Researcher: The target is a YmaF family protein from Eubacteriales, possibly a single domain of it: MYHTHHYSGYTTVTDGHSHRYDGETSAAQTGVPHIHYIVGYTDFADGHRHYYAMQTSPNYQVPGGHIHFISGPTYITEQHYHLMKDKTSVD

The starting binder is a 122-residue nanobody: EVQVVESGGGLVQPGGSLRLSCAASGFTSSGAAIVYGWYRQAPGNQHERVAIIDPAGNTAYPDSVKGRFTISRDNAKNTGYLQMNSLKSEDTAVYYCATAGMDVLIPPEEYWGQGTQVTVSS

Predicted starting complex, target first:
């Protein structure tokens, strides 16, 4: 049995702007300690977007199921990067 | 806790070279997910970003150092490097390393070192 999570949010502000992102994590096995991966592109802001690829935290128990934390830098585009800090939907 | 330690600064003549090192510790994963950045500040000035490198090896430099400075990284040692060539008096500053990394147990922020002095003078 495998599941995914939805995530969305905004990067930190760097060089006077931020980017929105959203997506669905990779699949992972339900009912055991696990992580997910996220990969994608932010939206366009200030004429560009950033690629990101990182793993989430391990599953964290909350009312109704579990979530994962998203934490890390985007890749460099246009001479800078942003930080992502977020949590996924509950599954 | 994440710790960042710079080394390699010193006094050098114009036209000379220095190599700075940035040792990062306290991340729980290998250095493959770490962004390294070098910044500098002369007295009375704002911080200037002089080099950044991401886990994929993409780099960025401002025009003031492009062609003279090269950032690199050693993932196995969690260490970033700044090779500074053709140094000018204008490069005199305290150089800071800042790191940011994906790590499941570490908050997503920039971690800064204490700085290392670089002085270019005849």
């Amino acid at each position: 049995m495998y599941h995914t999570h939805h995530y969305s949010g905004y990067t930190t502000v760097t060089d006077g702007h931020s980017h929105r992102y959203d997506g669905e994590t990779s699949a992972a096995q339900t009912g055991v300690p696990h992580i997910h991966y996220i990969v994608g592109y932010t939206d366009f802001a200030d004429g560009h977007r950033h690629y990101y690829a990182m793993q989430t935290s391990p599953n964290y128990q909350v009312p109704g199921g579990h979530i994962h934390f998203i934490s890390g830098p985007t890749y460099i585009t246009e001479q800078h990067y942003h930080l992502m800090k977020d949590k996924t939907s509950v599954d | 806790e994440v710790q960042v330690v710079e080394s390699g600064g010193g006094l050098v003549q114009p036209g000379g070279s220095l190599r700075l090192s940035c040792a990062a510790s306290g991340f729980t994963s290998s250095g493959a997910a770490i962004v390294y950045g070098w910044y500098r500040q002369a007295p009375g000035n704002q911080h200037e970003r002089v080099a950044i490198i991401d886990p994929a090896g993409n780099t960025a430099y401002p025009d003031s150092v492009k062609g003279r400075f090269t950032i690199s990284r050693d993932n196995a040692k969690n260490t970033g490097y700044l090779q500074m060539n053709s140094l000018k008096s204008e490069d005199t500053a305290v150089y800071y390393c800042a790191t940011a990394g994906m790590d499941v147990l570490i908050p997503p922020e920039e971690y800064w070192g204490q700085g290392t002095q670089v002085t270019v003078s005849s």

Where is the site?

Modeller: It takes in target strand residues A53 to Q55, F69, S71 to P73 and L83 to K85, along with loop residues T14, D15, T56 to P58, T74 to I76 and Q79 to Y81. Numbering runs sequentially along each chain, with no antibody scheme. Every structure and binding effect here is computed rather than measured. The starting nanobody, our first parent sequence, has no reliable placement on the target.

Researcher: Is V35M expected to be affinity-enhancing or affinity-reducing?

Modeller: Expected to be neither, so the parent sequence stays. This CDR1 swap replaces a short, branched side chain with a longer, flexible one that is still hydrophobic. Neither version docks convincingly, so there are no contacts to compare.

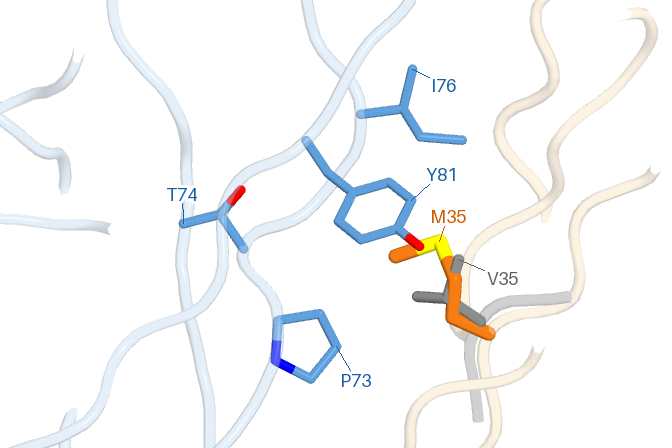
V35M with target P73, T74, I76 and Y81, showing the old side chain in gray, the new one in orange and target residues in blue. Dashes in these pictures mark polar contacts in a single prediction; some don't hold up in repeat predictions, and the text doesn't count them.

Researcher: Is binding impaired by D54T?

Modeller: Yes, it's predicted to be impaired, and D54 stays. Threonine removes a negative charge from CDR2 and adds a branch next to the backbone. With both placements uncertain, I can't tie the loss to a particular interaction.

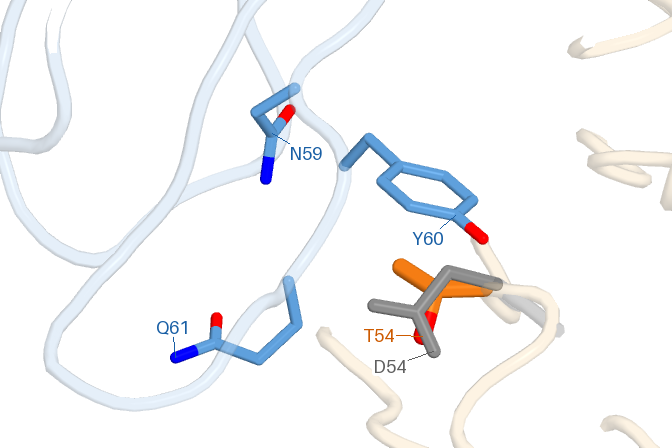
D54T, with the old binder laid onto the new pose, beside target N59, Y60 and Q61.

Researcher: What happens to binding if we go with A56L?

Modeller: Nothing really; predicted binding is roughly unchanged. Leucine adds hydrophobic bulk to CDR2, but the nanobody still finds no definite position on the target. The swap isn't kept.

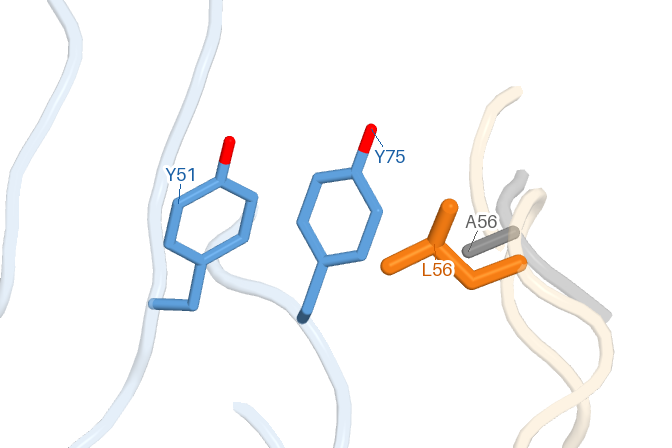
A56L with target Y51 and Y75.

Researcher: Is the A60E mutant worth pursuing for binding?

Modeller: No, it's predicted to bind worse. A small methyl group in CDR2 becomes a longer, negatively charged side chain. Either size or charge could be responsible, and neither complex is defined well enough to tell.

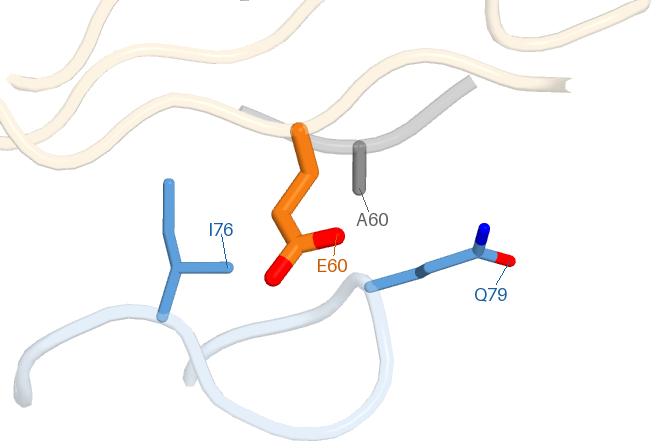
A60E with target I76 and Q79.

Researcher: Is E110L harmful or helpful to the complex with the target?

Modeller: Harmful, by prediction, so E110 remains. Leucine takes away this CDR3 side chain's charge and its ability to accept hydrogen bonds. That suggests the polar group is useful, though there is no trustworthy docking before or after the swap to show a partner.

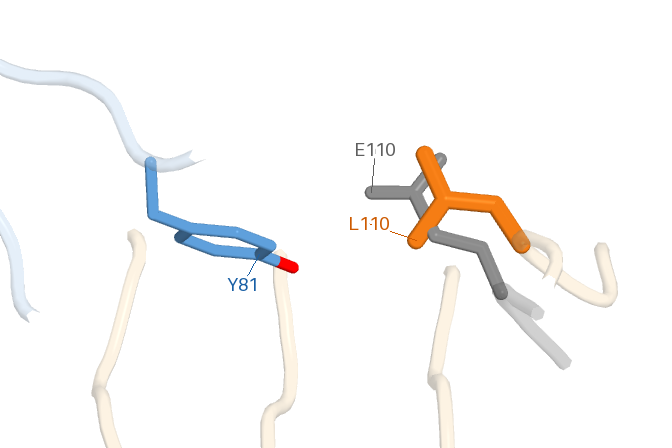
E110L with target Y81.

Researcher: Is A33G expected to raise affinity or lower it?

Modeller: Expected to raise it, and this mutant becomes the parent sequence. The nanobody now has a credible placement, in which G33 of CDR1 only grazes target P73. So slight a contact doesn't explain the gain. Losing the methyl group may relieve crowding, or glycine may let the loop adopt a shape that alanine disfavors.

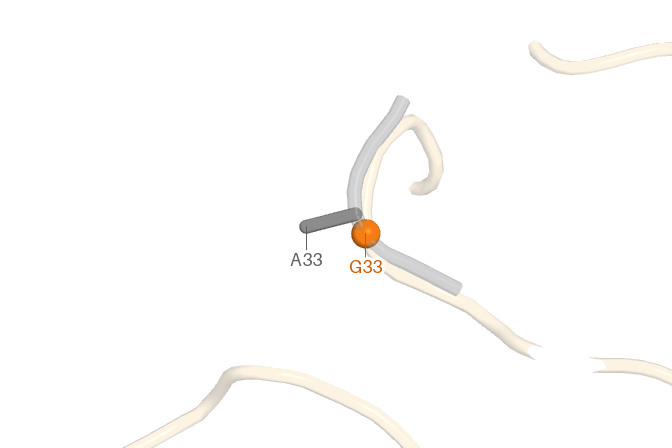
A33G, with no target residue close enough to be drawn.

Researcher: With G33 in place, does D103S impair binding?

Modeller: Yes, modelled binding is impaired. D103 in CDR3 only brushes target S71, yet with serine the docking becomes uncertain. The contacts don't account for that. Perhaps aspartate helps set the shape of the loop.

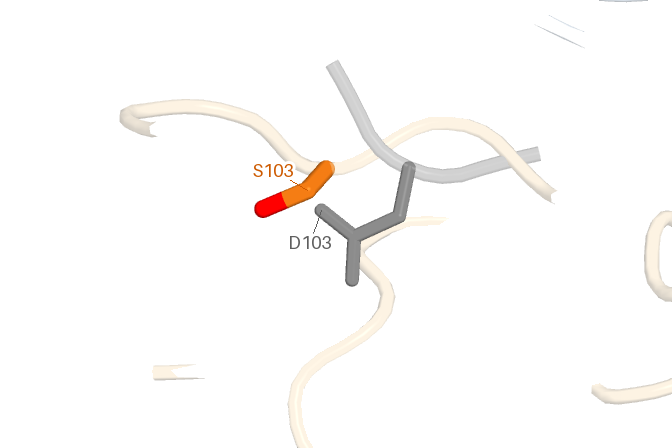
D103S, with no target residue near enough to be shown.

Researcher: What does A56F do to binding?

Modeller: Predicted binding gets weaker. In the parent sequence, A56 rests against target Y75, while the mutant has no dependable placement. An aromatic ring might seem a natural partner for tyrosine, but it may not fit here. Leucine's neutral result comes from a background without a settled pose, so it says little about the available room.

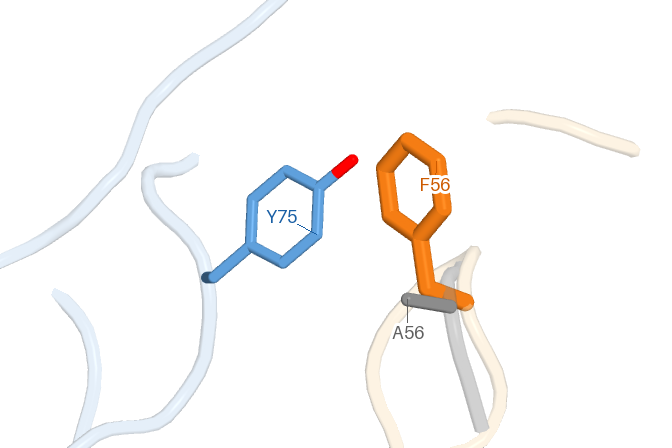
A56F with target Y75.

Researcher: Is I52H worth pursuing for binding?

Modeller: No, it's predicted to bind far worse. I52 in CDR2 nestles against target I76 and H80, and with histidine the complex is no longer well defined. A flat, polar ring is probably a poor substitute for a branched hydrocarbon next to the target's isoleucine.

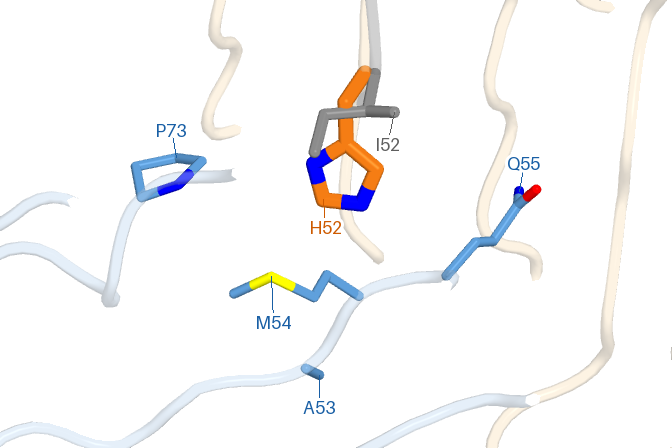
I52H, with the old binder laid onto the new pose, beside target A53, M54, Q55 and P73.

Researcher: Does A60K help or harm the complex?

Modeller: It's predicted to do a great deal of harm. Binder A60 lies against target Q79, and lysine leaves the nanobody without a convincing position. Since glutamate is also unfavorable here, side-chain size is a likelier cause than the sign of the charge.

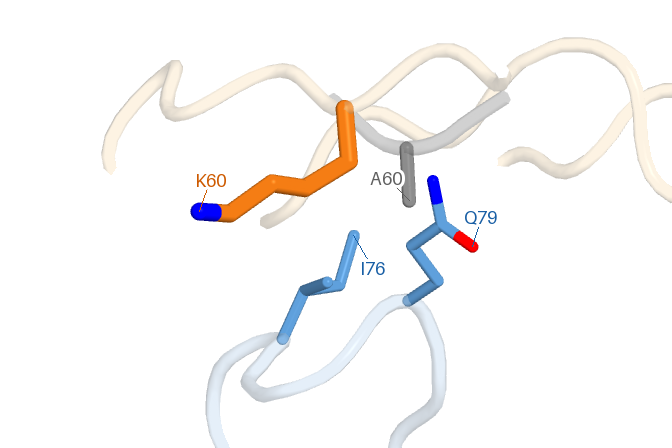
A60K with target I76 and Q79.

Researcher: Should we expect D54Y to enhance affinity or reduce it?

Modeller: Expect a large reduction. Binder D54 sits against target Y75 and I76 and hydrogen-bonds to the I76 backbone, whereas the mutant can't be placed reliably. Threonine also does worse than aspartate, so I infer that this position needs the compact carboxylate, and that a hydroxyl is no substitute.

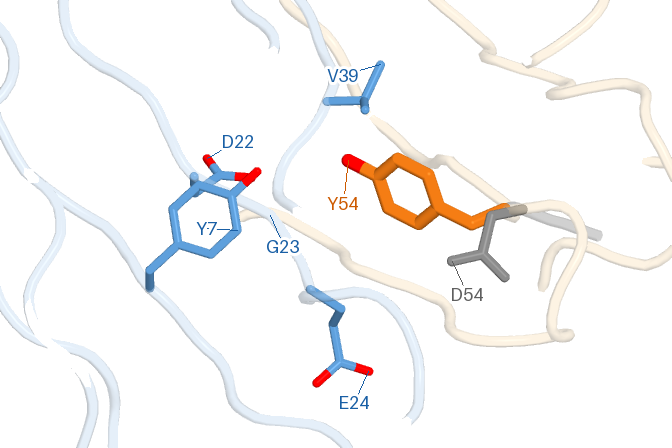
D54Y, with the old binder laid onto the new pose, beside target Y7, D22, G23, E24 and V39.

Researcher: Is binding impaired by I52T?

Modeller: Yes, impaired in the prediction. Isoleucine's contacts with target I76 and H80 give way to an uncertain pose. Threonine keeps the branching but is shorter and polar. Taken with histidine, this points to a need for hydrophobic surface at position 52. The parent sequence still carries only A33G.

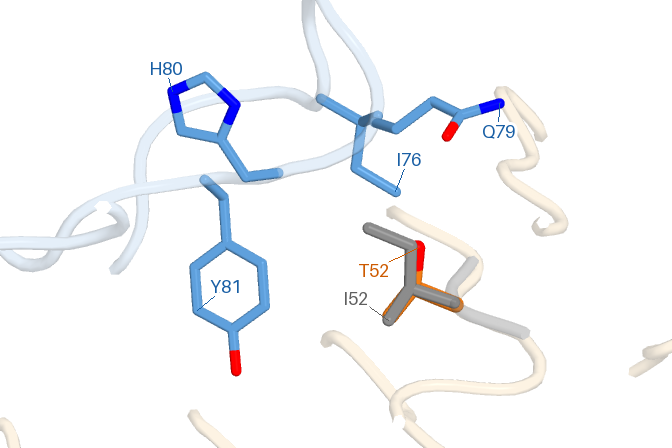
I52T with target I76, Q79, H80 and Y81.

Researcher: What happens to binding if we go with P108A?

Modeller: Predicted binding improves greatly, making A33G+P108A the parent sequence. P108 in CDR3 leans on target K85, while A108 instead touches target S71 and hydrogen-bonds to it through its own backbone. Proline has no amide hydrogen to donate, and its ring restricts the chain. Alanine lifts both limits, which plausibly allows the new bond.

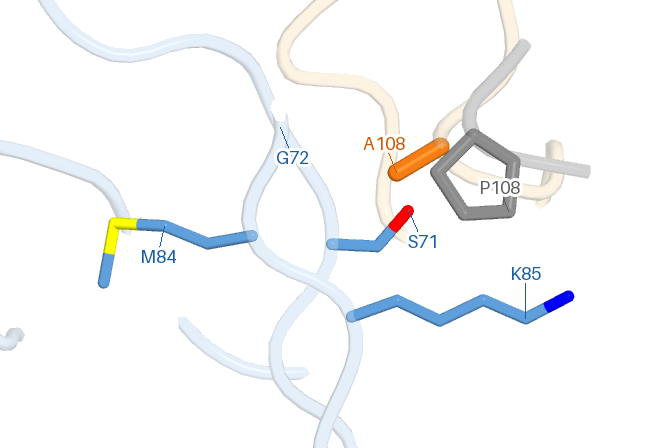
P108A with target S71, G72, M84 and K85.

Researcher: Is the M102L mutant worth taking further?

Modeller: No, its computed binding is far worse. M102 in CDR3 spans target M54, P73 and Y75, but leucine retains only M54. Binder A108 picks up a contact with target K85, which evidently doesn't compensate. Both side chains are hydrophobic, so methionine's reach and unbranched flexibility are probably what suit this patch.

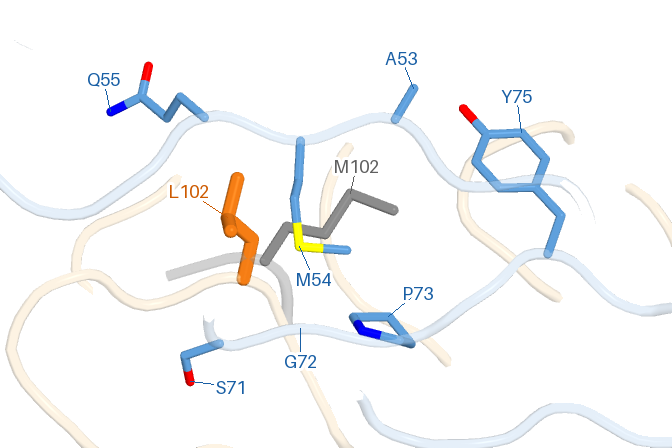
M102L with target residues including M54, P73 and Y75.

Researcher: Is I106Y harmful or helpful to the complex?

Modeller: Harmful, as modelled, so I106 stays. Its backbone hydrogen-bonds to target S71, whereas tyrosine makes no consistent target contact. Other CDR3 contacts change too: binder M102 trades target P73 and Y75 for Q55 and T56, and binder V104 loses target T56. The bulky ring seems to rearrange the loop, so a side chain can matter even where the backbone makes the contact.

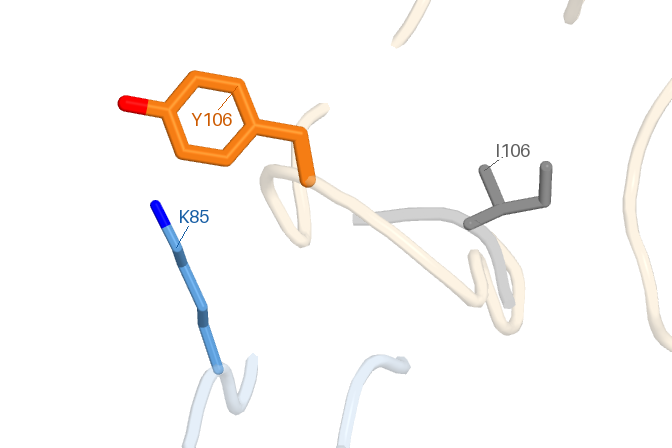
I106Y, with the old binder laid onto the new pose, beside target K85.

Researcher: Is V104P expected to be affinity-enhancing or affinity-reducing?

Modeller: Expected to be enhancing, and the swap joins the parent sequence. Valine contacts target Q55, T56 and S57, and proline keeps T56 and S57. The gains appear elsewhere: binder P55 meets target Y75, binder A100 meets target P73, and binder D103 forms a backbone-to-backbone hydrogen bond with target S71. Proline may hold CDR3 in a shape that seats the whole nanobody better.

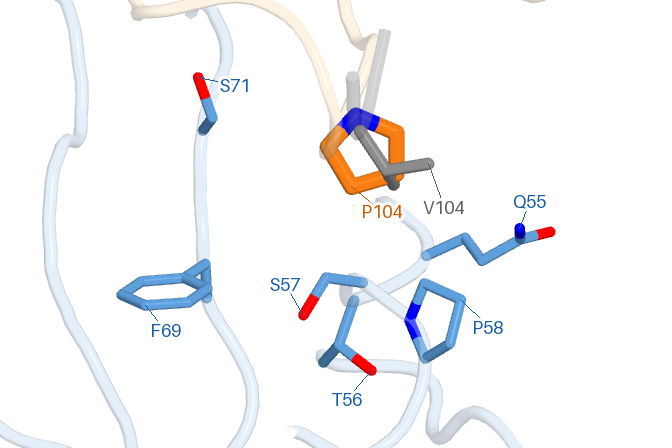
V104P with target Q55, T56, S57, P58, F69 and S71.

Researcher: Is binding impaired by going back with A108P?

Modeller: Yes, it's predicted to be impaired, so A108 is retained. The restored proline touches both S71 and K85 on the target, but the backbone hydrogen bond to S71 disappears. That supports the idea that the bond is worth more than the K85 contact, even with P104 present.

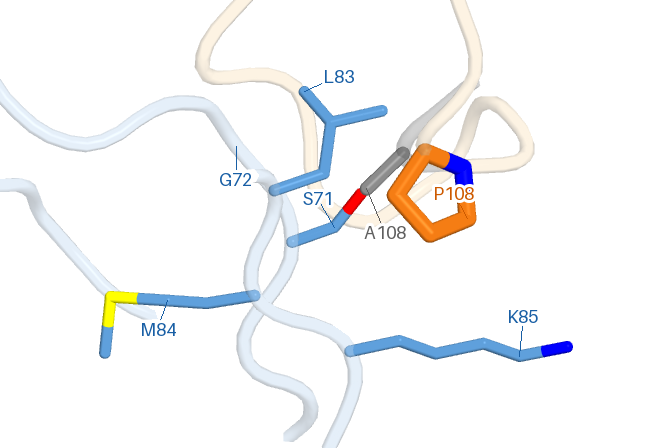
A108P with target S71, G72, L83, M84 and K85.

Researcher: What happens to binding with A60L?

Modeller: It gets much weaker in the prediction. Alanine's contact with target Q79 is replaced by a poorly defined complex. Acidic, basic and hydrophobic replacements all lose here, and all are larger than alanine, which suggests that space is tight.

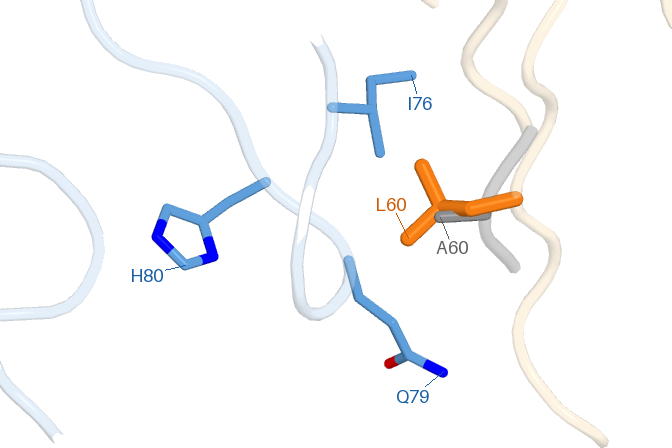
A60L with target I76, Q79 and H80.

Researcher: Which design comes out best overall?

Modeller: A33G+V104P+P108A, which is predicted to bind far better than the starting nanobody and has a confidently modelled interface. Its sequence is: EVQVVESGGGLVQPGGSLRLSCAASGFTSSGAGIVYGWYRQAPGNQHERVAIIDPAGNTAYPDSVKGRFTISRDNAKNTGYLQMNSLKSEDTAVYYCATAGMDPLIPAEEYWGQGTQVTVSS

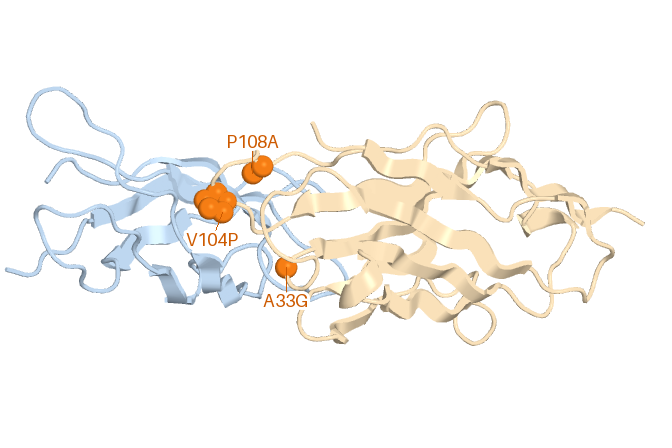
The whole final complex, with the target in pale blue, the binder in pale orange and the side chains that differ from the start as orange spheres.

Researcher: What does this target want from a binder?

Modeller: The predictions favor a CDR3 that presents its backbone to target S71, with hydrogen bonds from binder D103, I106 and A108. That arrangement does best with proline at 104 and alanine at 108, keeping aspartate at 103 and isoleucine at 106. Position 102 favors long, flexible methionine to span target M54, P73 and Y75. In CDR1, glycine is preferred to alanine at 33, perhaps for room or loop shape.

In CDR2, they favor hydrophobic I52 against target I76, H80 and Y81, aspartate at 54 bonding to the target's I76 backbone, and small alanines at 56 and 60 against target Y75 and Q79, respectively.

Around these, binder V35 touches target P73 and Y81, and binder E110 hydrogen-bonds to target Y81. Framework R49 forms a salt bridge with target D15 and a hydrogen bond to the backbone of target Q79, and the backbone of binder Y61 also bonds to Q79. No swap tests R49 or Y61, so their importance is less certain.

The predictions argue against larger side chains at 60, polar ones at 52, aromatic rings at 54, 56 or 106, and proline at 108. They also disfavor giving up the acids at 54, 103 and 110, and even the seemingly mild change to leucine at 102.